Our target is a lipocalin-like domain-containing protein from Bacteroidota, possibly a single domain of it: MNLKTWSLLGVVALGLMLSSCIEDDPAPQTPRSEVPAKMQGQWMYGTFSMTDFWKYDGSYVGNAFELAVAFDFKKNGEIEMYFMSSSAYYNCRTQAFTYEKGTVEFHDNNSFTMHPTEGSYRGFYTCSPSQNFNRKAKPDELKASTYYYTFETDEYGKEHLVIRFSPDDEDGSYFRPMQW

We start from this nanobody: QVQLQESGGGLVQAGGSLRLSCAASGRTSKIKAYGWYRQAPGKEREFVATISSKGRTYYADSVKGRFTISRDNAKNTVYLQMNSLKPEDTAVYYCAASDNQWFWQFEGFFEGAGYWGQGTQVTVSS

Structure prediction before any mutation:
């Protein structure tokens, strides 16, 4: 018996996956799993218009400080993440917009890991516009992140997705369901 | 409001060490995380290290094993111990603080959130 021979025969599915590299290969696969039904859909911590996320050209006017995070968990294990921050000092505003998309895997310990495959980063500085940037993520910026989650229902019956950065954090970020 | 003041920068030879301090004042009880960023001339500001109010830490790959972030709760002060310094570490180092840990998730793009100091220069000679 040859272990190398059995290993090659035992990974026929691997051979099929390698055969997809011959012509129009699909994008490289990152880990993914089925998204739990309660997680599926769009969720937001904070408040921001998703229509304006892509349209901002340095003219946005809002509160002196804003921060929002949005997730879109898709049934097929794809995920999108949106981050926006804005602050103002002395009539100058600094804003950052981060978009990442990729795959998500759910674990048995009430956690999920996002594996980004692409990203878009924009920054705007109203008093120093030469420092503005708009670029794609570099490969070394596409790092996996693991989050811990629970669900909580408020006094009005509205469900929130609560995300924490570790299982022992007392505080969480409260995400409300959204549709954009 | 929270105000941040950095100190401890200066000139040091390669292989040497420096300890940066960031003193926070004002309404500091809501701070969930502190962070250090740096910016070399002509380069983008980059993430260095973060520590939450509960002591959890995260480091950029370029500084792991050489730099240590810590805090002194009694003094509302956050430190960056920088060992085995290299010329590539030459930069202005900025302290940042936030009441939200999402700040440190997005290396170099969370520039408009939270509270920032004015920076302290670190120069590492060869």
């Amino acid at each position: 018996m040859n272990l190398k021979t059995w290993s090659l025969l035992g990974v026929v599915a691997l051979g099929l996956m390698l055969s997809s590299c011959i012509e129009d290969d699909p994008a490289p696969q990152t880990p993914r799993s089925e998204v739990p039904a309660k997680m599926q859909g769009q969720w937001m911590y904070g408040t921001f218009s998703m229509t304006d996320f892509w349209k901002y050209d340095g003219s946005y006017v809002g509160n002196a400080f804003e921060l929002a995070v949005a997730f879109d968990f898709k049934k097929n294990g794809e995920i999108e993440m949106y981050f926006m921050s804005s602050s103002a000092y002395y009539n100058c505003r600094t804003q950052a917009f981060t978009y990442e998309k990729g795959t998500v895997e759910f674990h048995d310990n009430n956690s999920f890991t996002m594996h980004p495959t692409e990203g878009s980063y924009r920054g705007f500085y109203t008093c120093s516009p030469s420092q503005n940037f708009n670029r794609k993520a570099k490969p070394d910026e596409l790092k996996a992140s693991t989050y811990y989650y629970t669900f909580e229902t408020d006094e009005y019956g509205k469900e929130h997705l609560v995300i924490r950065f570790s299982p022992d954090d007392e505080d969480g970020s409260y995400f409300r369901p959204m549709q954009w | 409001q929270v105000q941040l003041q950095e100190s401890g920068g200066g000139l040091v030879q390669a292989g040497g060490s420096l300890r940066l301090s960031c003193a926070a004042s004002g309404r500091t009880s809501k701070i969930k995380a502190y962070g250090w960023y740096r910016q070399a001339p002509g380069k983008e500001r980059e993430f260095v290290a973060t520590i939450s109010s509960k002591g959890r830490t995260y480091y950029a790959d370029s500084v792991k094993g050489r730099f240590t972030i810590s805090r002194d709760n009694a003094k509302n002060t956050v430190y960056l111990q920088m060992n085995s310094l290299k010329p590539e570490d030459t930069a202005v180092y900025y302290c940042a603080a936030s009441d939200n840990q999402w700040f440190w998730q997005f290396e170099g793009f969370f520039e408009g959130a939270g509270y920032w100091g004015q920076g302290t220069q670190v120069t590492v000679s060869s």

The site lies mostly on the target's strands and is rich in aromatic residues, including Y45, F71, F83 and Y147. The nanobody reaches it with CDR3, through residues such as W102, Q105 and F106. Numbering runs sequentially along each chain, without an antibody scheme. Every structure and binding outcome here is a computed prediction about the interface, untested by experiment.

We begin with F106M, G112I and G114I, and the predicted effect is neutral. Methionine keeps the target's M81 and F83 but loses T98, while I112 trades a backbone hydrogen bond to the target's S87 for contact with T94. I114 finds no lasting partner. The pose shifts, and gains may offset losses. We keep the starting design.

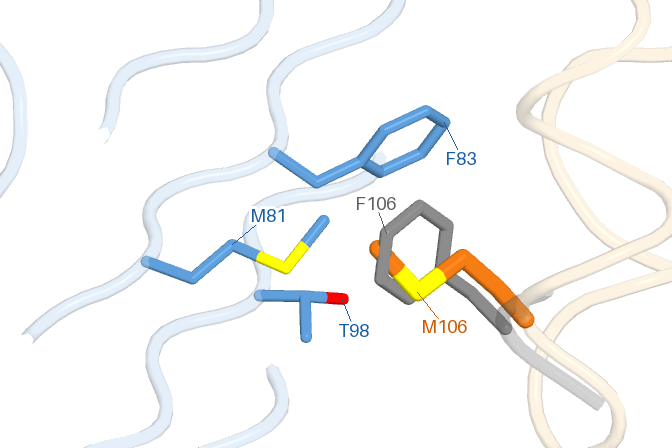
F106M, with the old side chain in gray, the new in orange, and the target's M81, F83 and T98 in blue. The close-ups each come from a single predicted structure, whose polar contacts are dashed; some don't hold up in repeat predictions, and the text doesn't count them.

With W102T, W104Y and F109I, the design is predicted to bind worse. It cannot be placed reliably, so we have only the old contacts. W104 and F109 hardly engage, whereas W102 nestles among the target's Y45, V69, F71, Y147, I163, F165 and F175 and hydrogen-bonds to S173. Small, polar threonine is the likeliest culprit.

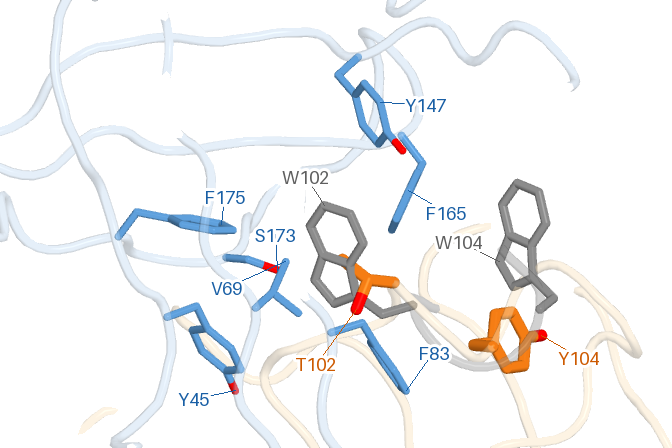
W102T and W104Y, with the target's Y45, F83, Y147 and F165.

Now take R56S, W102F and Q105P. The predicted effect is negative, again without a dependable pose. Phenylalanine is aromatic but lacks tryptophan's size and ring NH, and proline cannot supply glutamine's hydrogen bonds to the target's S145 and Y147. Either loss could matter.

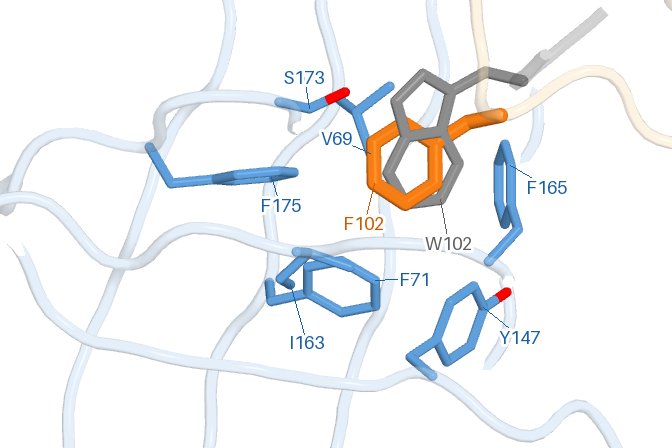
W102F, with the target's F71, Y147, F165 and S173.

F106R alone is predicted to bind better, and becomes the best design so far. Phenylalanine rests against the target's M81, F83 and T98; arginine instead forms a salt bridge with the target's E100 and a hydrogen bond to S145. The pose shifts and the binder's Q105 loses its hydrogen bonds, but reaching this polar patch seems to outweigh that.

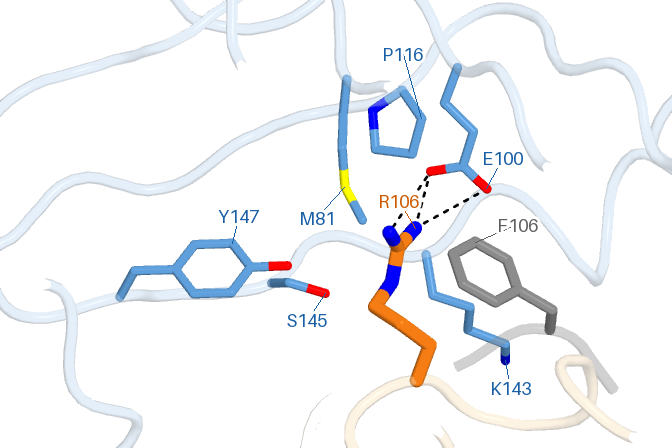
F106R in superimposed binders, with the target's M81, E100 and S145.

On that background, N100D, Q101N and W102L have a strongly negative predicted effect, and we discard them. No trustworthy pose emerges. Before mutation, N100 touches the target's L67 and Q101 its F165, but W102 has far more to lose, and leucine probably cannot fill its pocket.

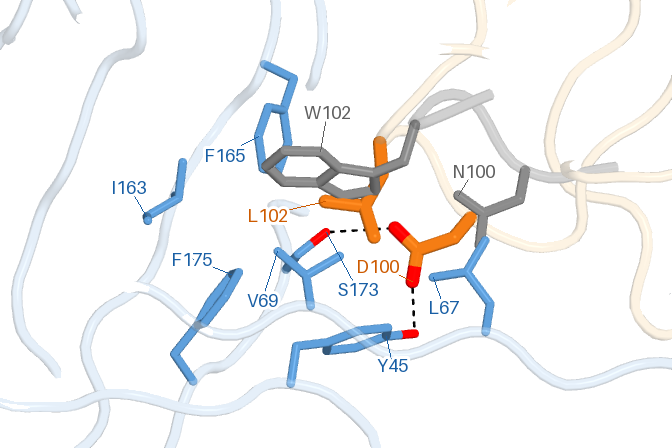
W102L and N100D, with the target's Y45, L67, F165 and S173.

What about W102I by itself? This design is predicted to bind far worse, and here we can blame one mutation. Its placement is uncertain, but the result suggests that hydrophobicity is not enough: the pocket seems to need tryptophan's broad, flat ring, perhaps also its hydrogen bond to the target's S173.

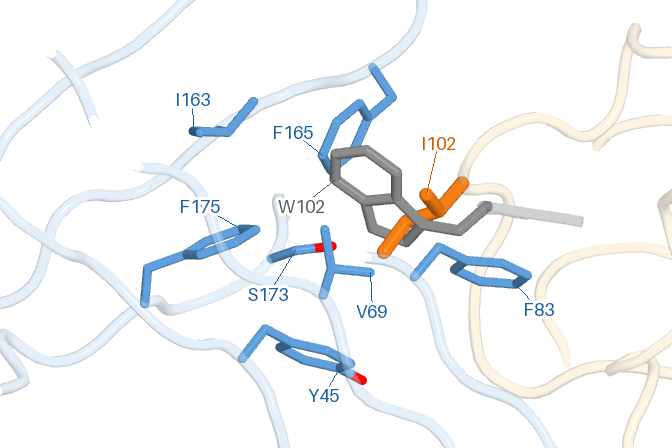
W102I, with the target's Y45, V69, S173 and F175.

Next come N100D, W104E and Q105K. The predicted effect is positive, and we carry all three forward. Aspartate keeps the target's L67 and adds a hydrogen bond to Y45. Glutamate reaches the target's F165, where W104 has no stable partner, and lysine's long chain lies against both Y147 and F165. Together these apparently compensate for the binder's R106 losing its salt bridge and hydrogen bond.

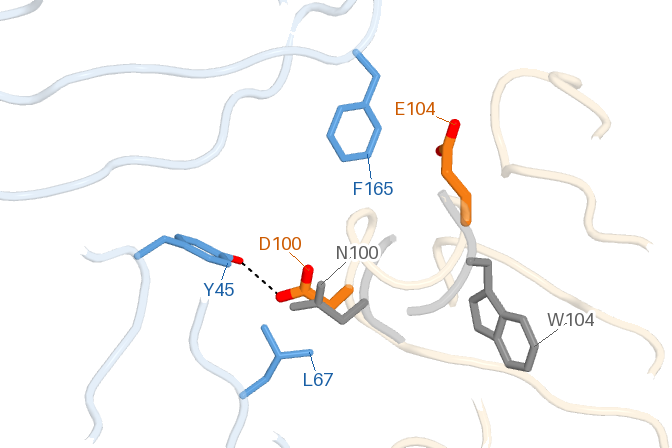
N100D and W104E, with the target's Y45, L67 and F165.

Adding R56K, E107K and G112N gives a design predicted to bind far worse, with no reliable pose, so we drop it. Each mutation threatens something: R56's salt bridge to the target's D169, E107's hydrogen bonds to its S145 and Y147, and G112's backbone bond to its S85. We cannot separate their effects.

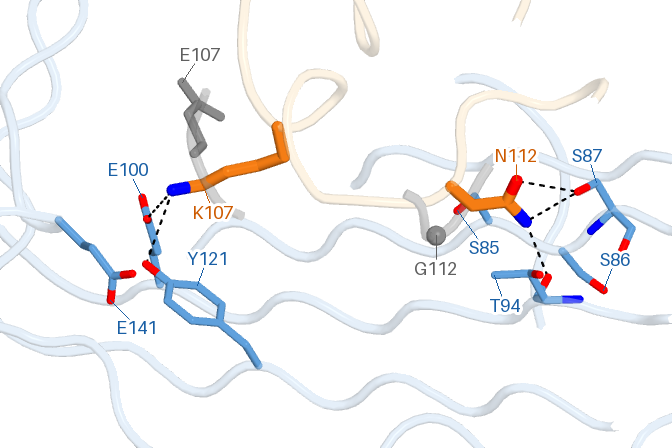
G112N and E107K, with the target's S85, T94, E100 and Y121.

For D100N, R106N and G114A, the predicted effect is strongly negative, and none is kept. N100 still bonds to the target's Y45, and the other two positions have little contact before or after, so local changes explain little. The pose shifts, however, and the cost may lie elsewhere: framework residues E44 and D61 lose salt bridges to the target's R135 and K143, and the binder's Q101 loses its bond to the target's S173.

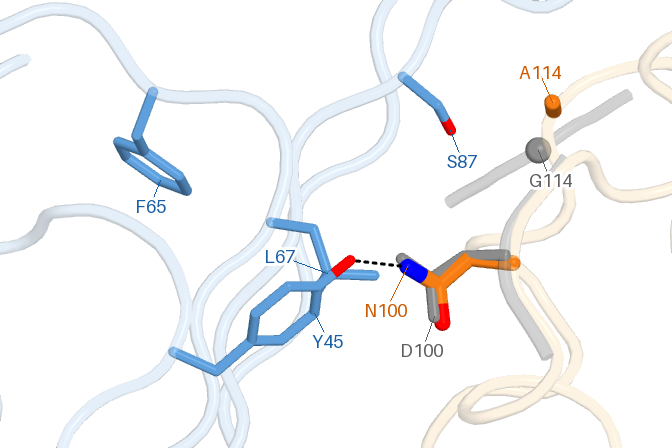
D100N and G114A, with the target's Y45, F65, L67 and S87.

The design carrying D100M, F103Y and G112T is predicted to bind far worse and is set aside. With its pose unresolved, we can only infer why. Methionine cannot reproduce aspartate's bond to the target's Y45, tyrosine brings a hydroxyl toward its hydrophobic L67 and F83, and branched threonine may crowd the backbone near its S85.

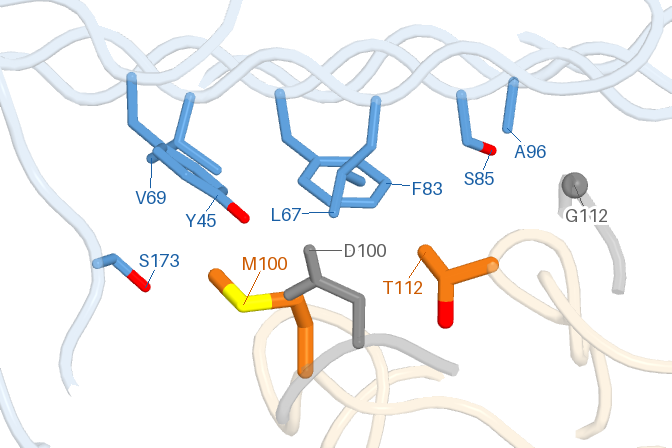
D100M and G112T, with the target's Y45, L67, F83 and S85.

Consider F109R, G112S and G114Q. This design is predicted to bind better and becomes the best design so far. Arginine gives up phenylalanine's contacts with the target's Y121, F133 and R135, and serine exchanges the bond to S85 for contact with F83. Meanwhile, the binder's Q114 and D100 settle against the target's F65, and the binder's F110 gains the target's F133. These gains may outweigh the losses.

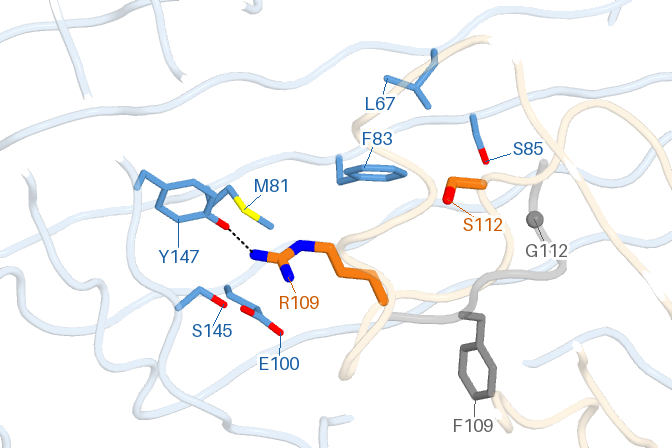
F109R and G112S, with the target's F83, S85, E100 and S145.

G108R now arrives with two reversions, R109F and S112G. The predicted effect is positive, and we keep this design. Glycine 108 only grazes the target's E141, but arginine bonds to that residue's backbone and to Y121, and pairs with the target's E100. A long, positive side chain plausibly suits this acidic patch. The reversions restore contacts with the target's Y121, F133 and S85, and the binder's E111 gains a bond to the target's T98, so we cannot credit arginine alone.

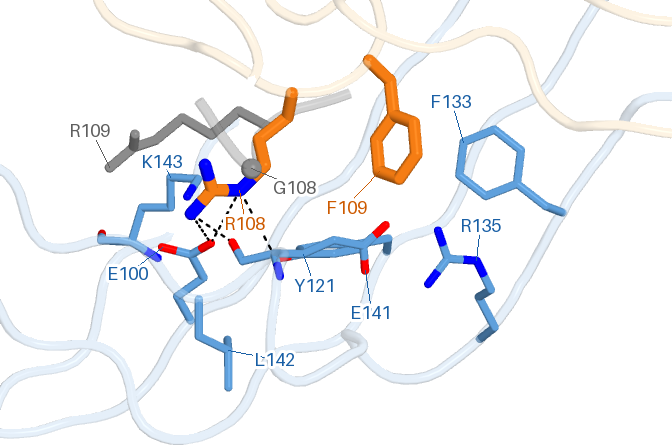
R109F and G108R in superimposed binders, with the target's E100, Y121, F133 and E141.

Moving to CDR2, the Y58K design is predicted to bind better, and the mutation stays. Neither tyrosine nor lysine touches the target consistently, so the contacts do not explain the gain.

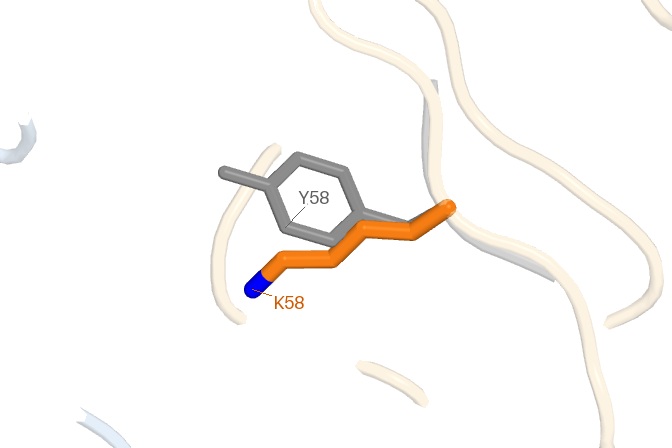
Y58K, with no target residue near enough to draw.

R56S, W102I and R108Y together have a strongly negative predicted effect and are discarded. There is no credible pose to inspect. W102I is already damaging alone, and here the arginines that pair with the target's D169 and E100 disappear too.

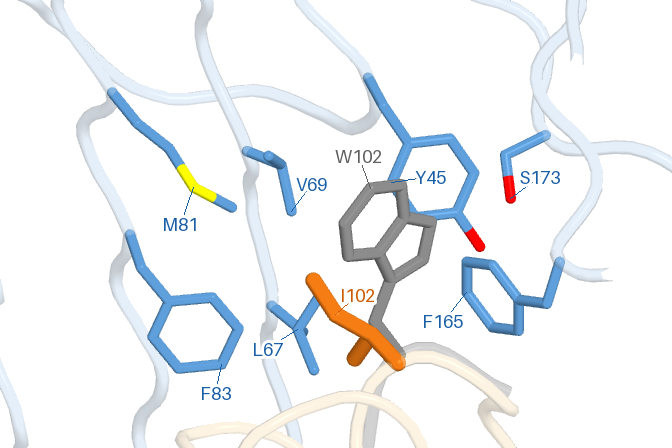
W102I overlaid on the earlier pose, with the target's Y45, M81, F165 and S173.

With E111H alone, the nanobody is predicted to bind worse, so glutamate stays. Glutamate lies against the target's F83 and hydrogen-bonds to T98; histidine meets A96 instead. The binder's D61 also loses its salt bridge to the target's K143. Losing these polar links probably explains the decline.

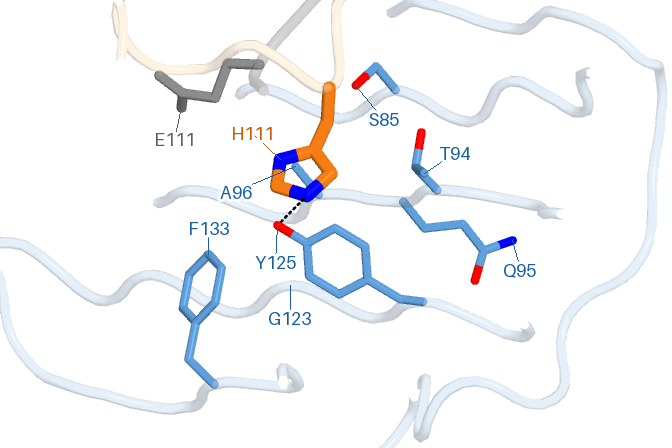
E111H, with the target's S85, T94, A96 and Y125.

For K54A, Q101N and R106G, the predicted effect is negative, and we leave them out. Position 54 has only fleeting contact either way. Asparagine, one carbon shorter than glutamine, loses the bond to the target's S173 and merely brushes F165, while glycine gives up most contact with F83. Lost reach at either position could be responsible.

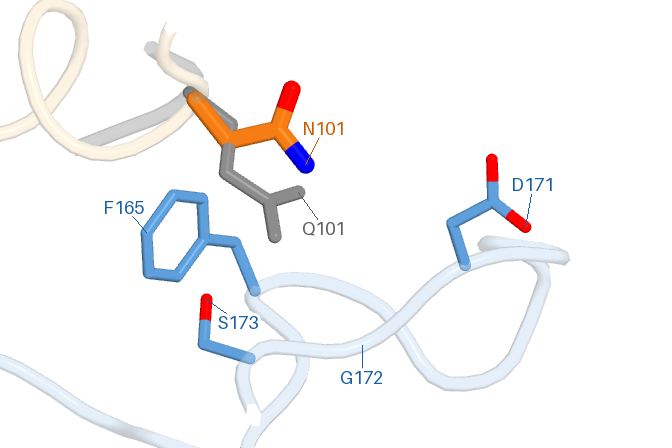
Q101N, with the target's F165, D171 and S173.

The best design overall carries Y58K, N100D, W104E, Q105K, F106R, G108R and G114Q. It is predicted to bind far better than the start, with a confidently modelled interface: QVQLQESGGGLVQAGGSLRLSCAASGRTSKIKAYGWYRQAPGKEREFVATISSKGRTKYADSVKGRFTISRDNAKNTVYLQMNSLKPEDTAVYYCAASDDQWFEKRERFFEGAQYWGQGTQVTVSS

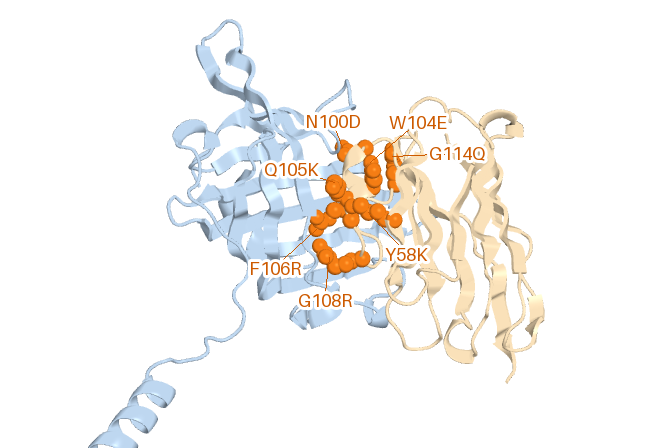
The final complex, with the target pale blue, the binder pale orange, and side chains that differ from the start as orange spheres.

So what does this target want? Above all, the predictions favor tryptophan at binder position 102, filling the aromatic pocket and bonding to the target's S173. Single mutations also support glutamate at 111, arginine at 106, whose contacts vary between designs, and lysine at 58, for reasons unknown.

Combined mutations give less direct support to the binder's D100 and Q101 as hydrogen-bonding partners, K105 and Q114 as long chains against aromatic rings, and R108 beside the target's E100. In the favored model, the binder's F109 and F110 supply aromatic contacts, G112 makes a backbone bond, and K32, E44, R56 and D61 form surrounding salt bridges.

The predictions argue against shrinking the binder's W102, even to another hydrophobic residue, and against histidine at 111. More tentatively, they disfavor shortening positions 101 and 106 or disturbing those outer salt bridges.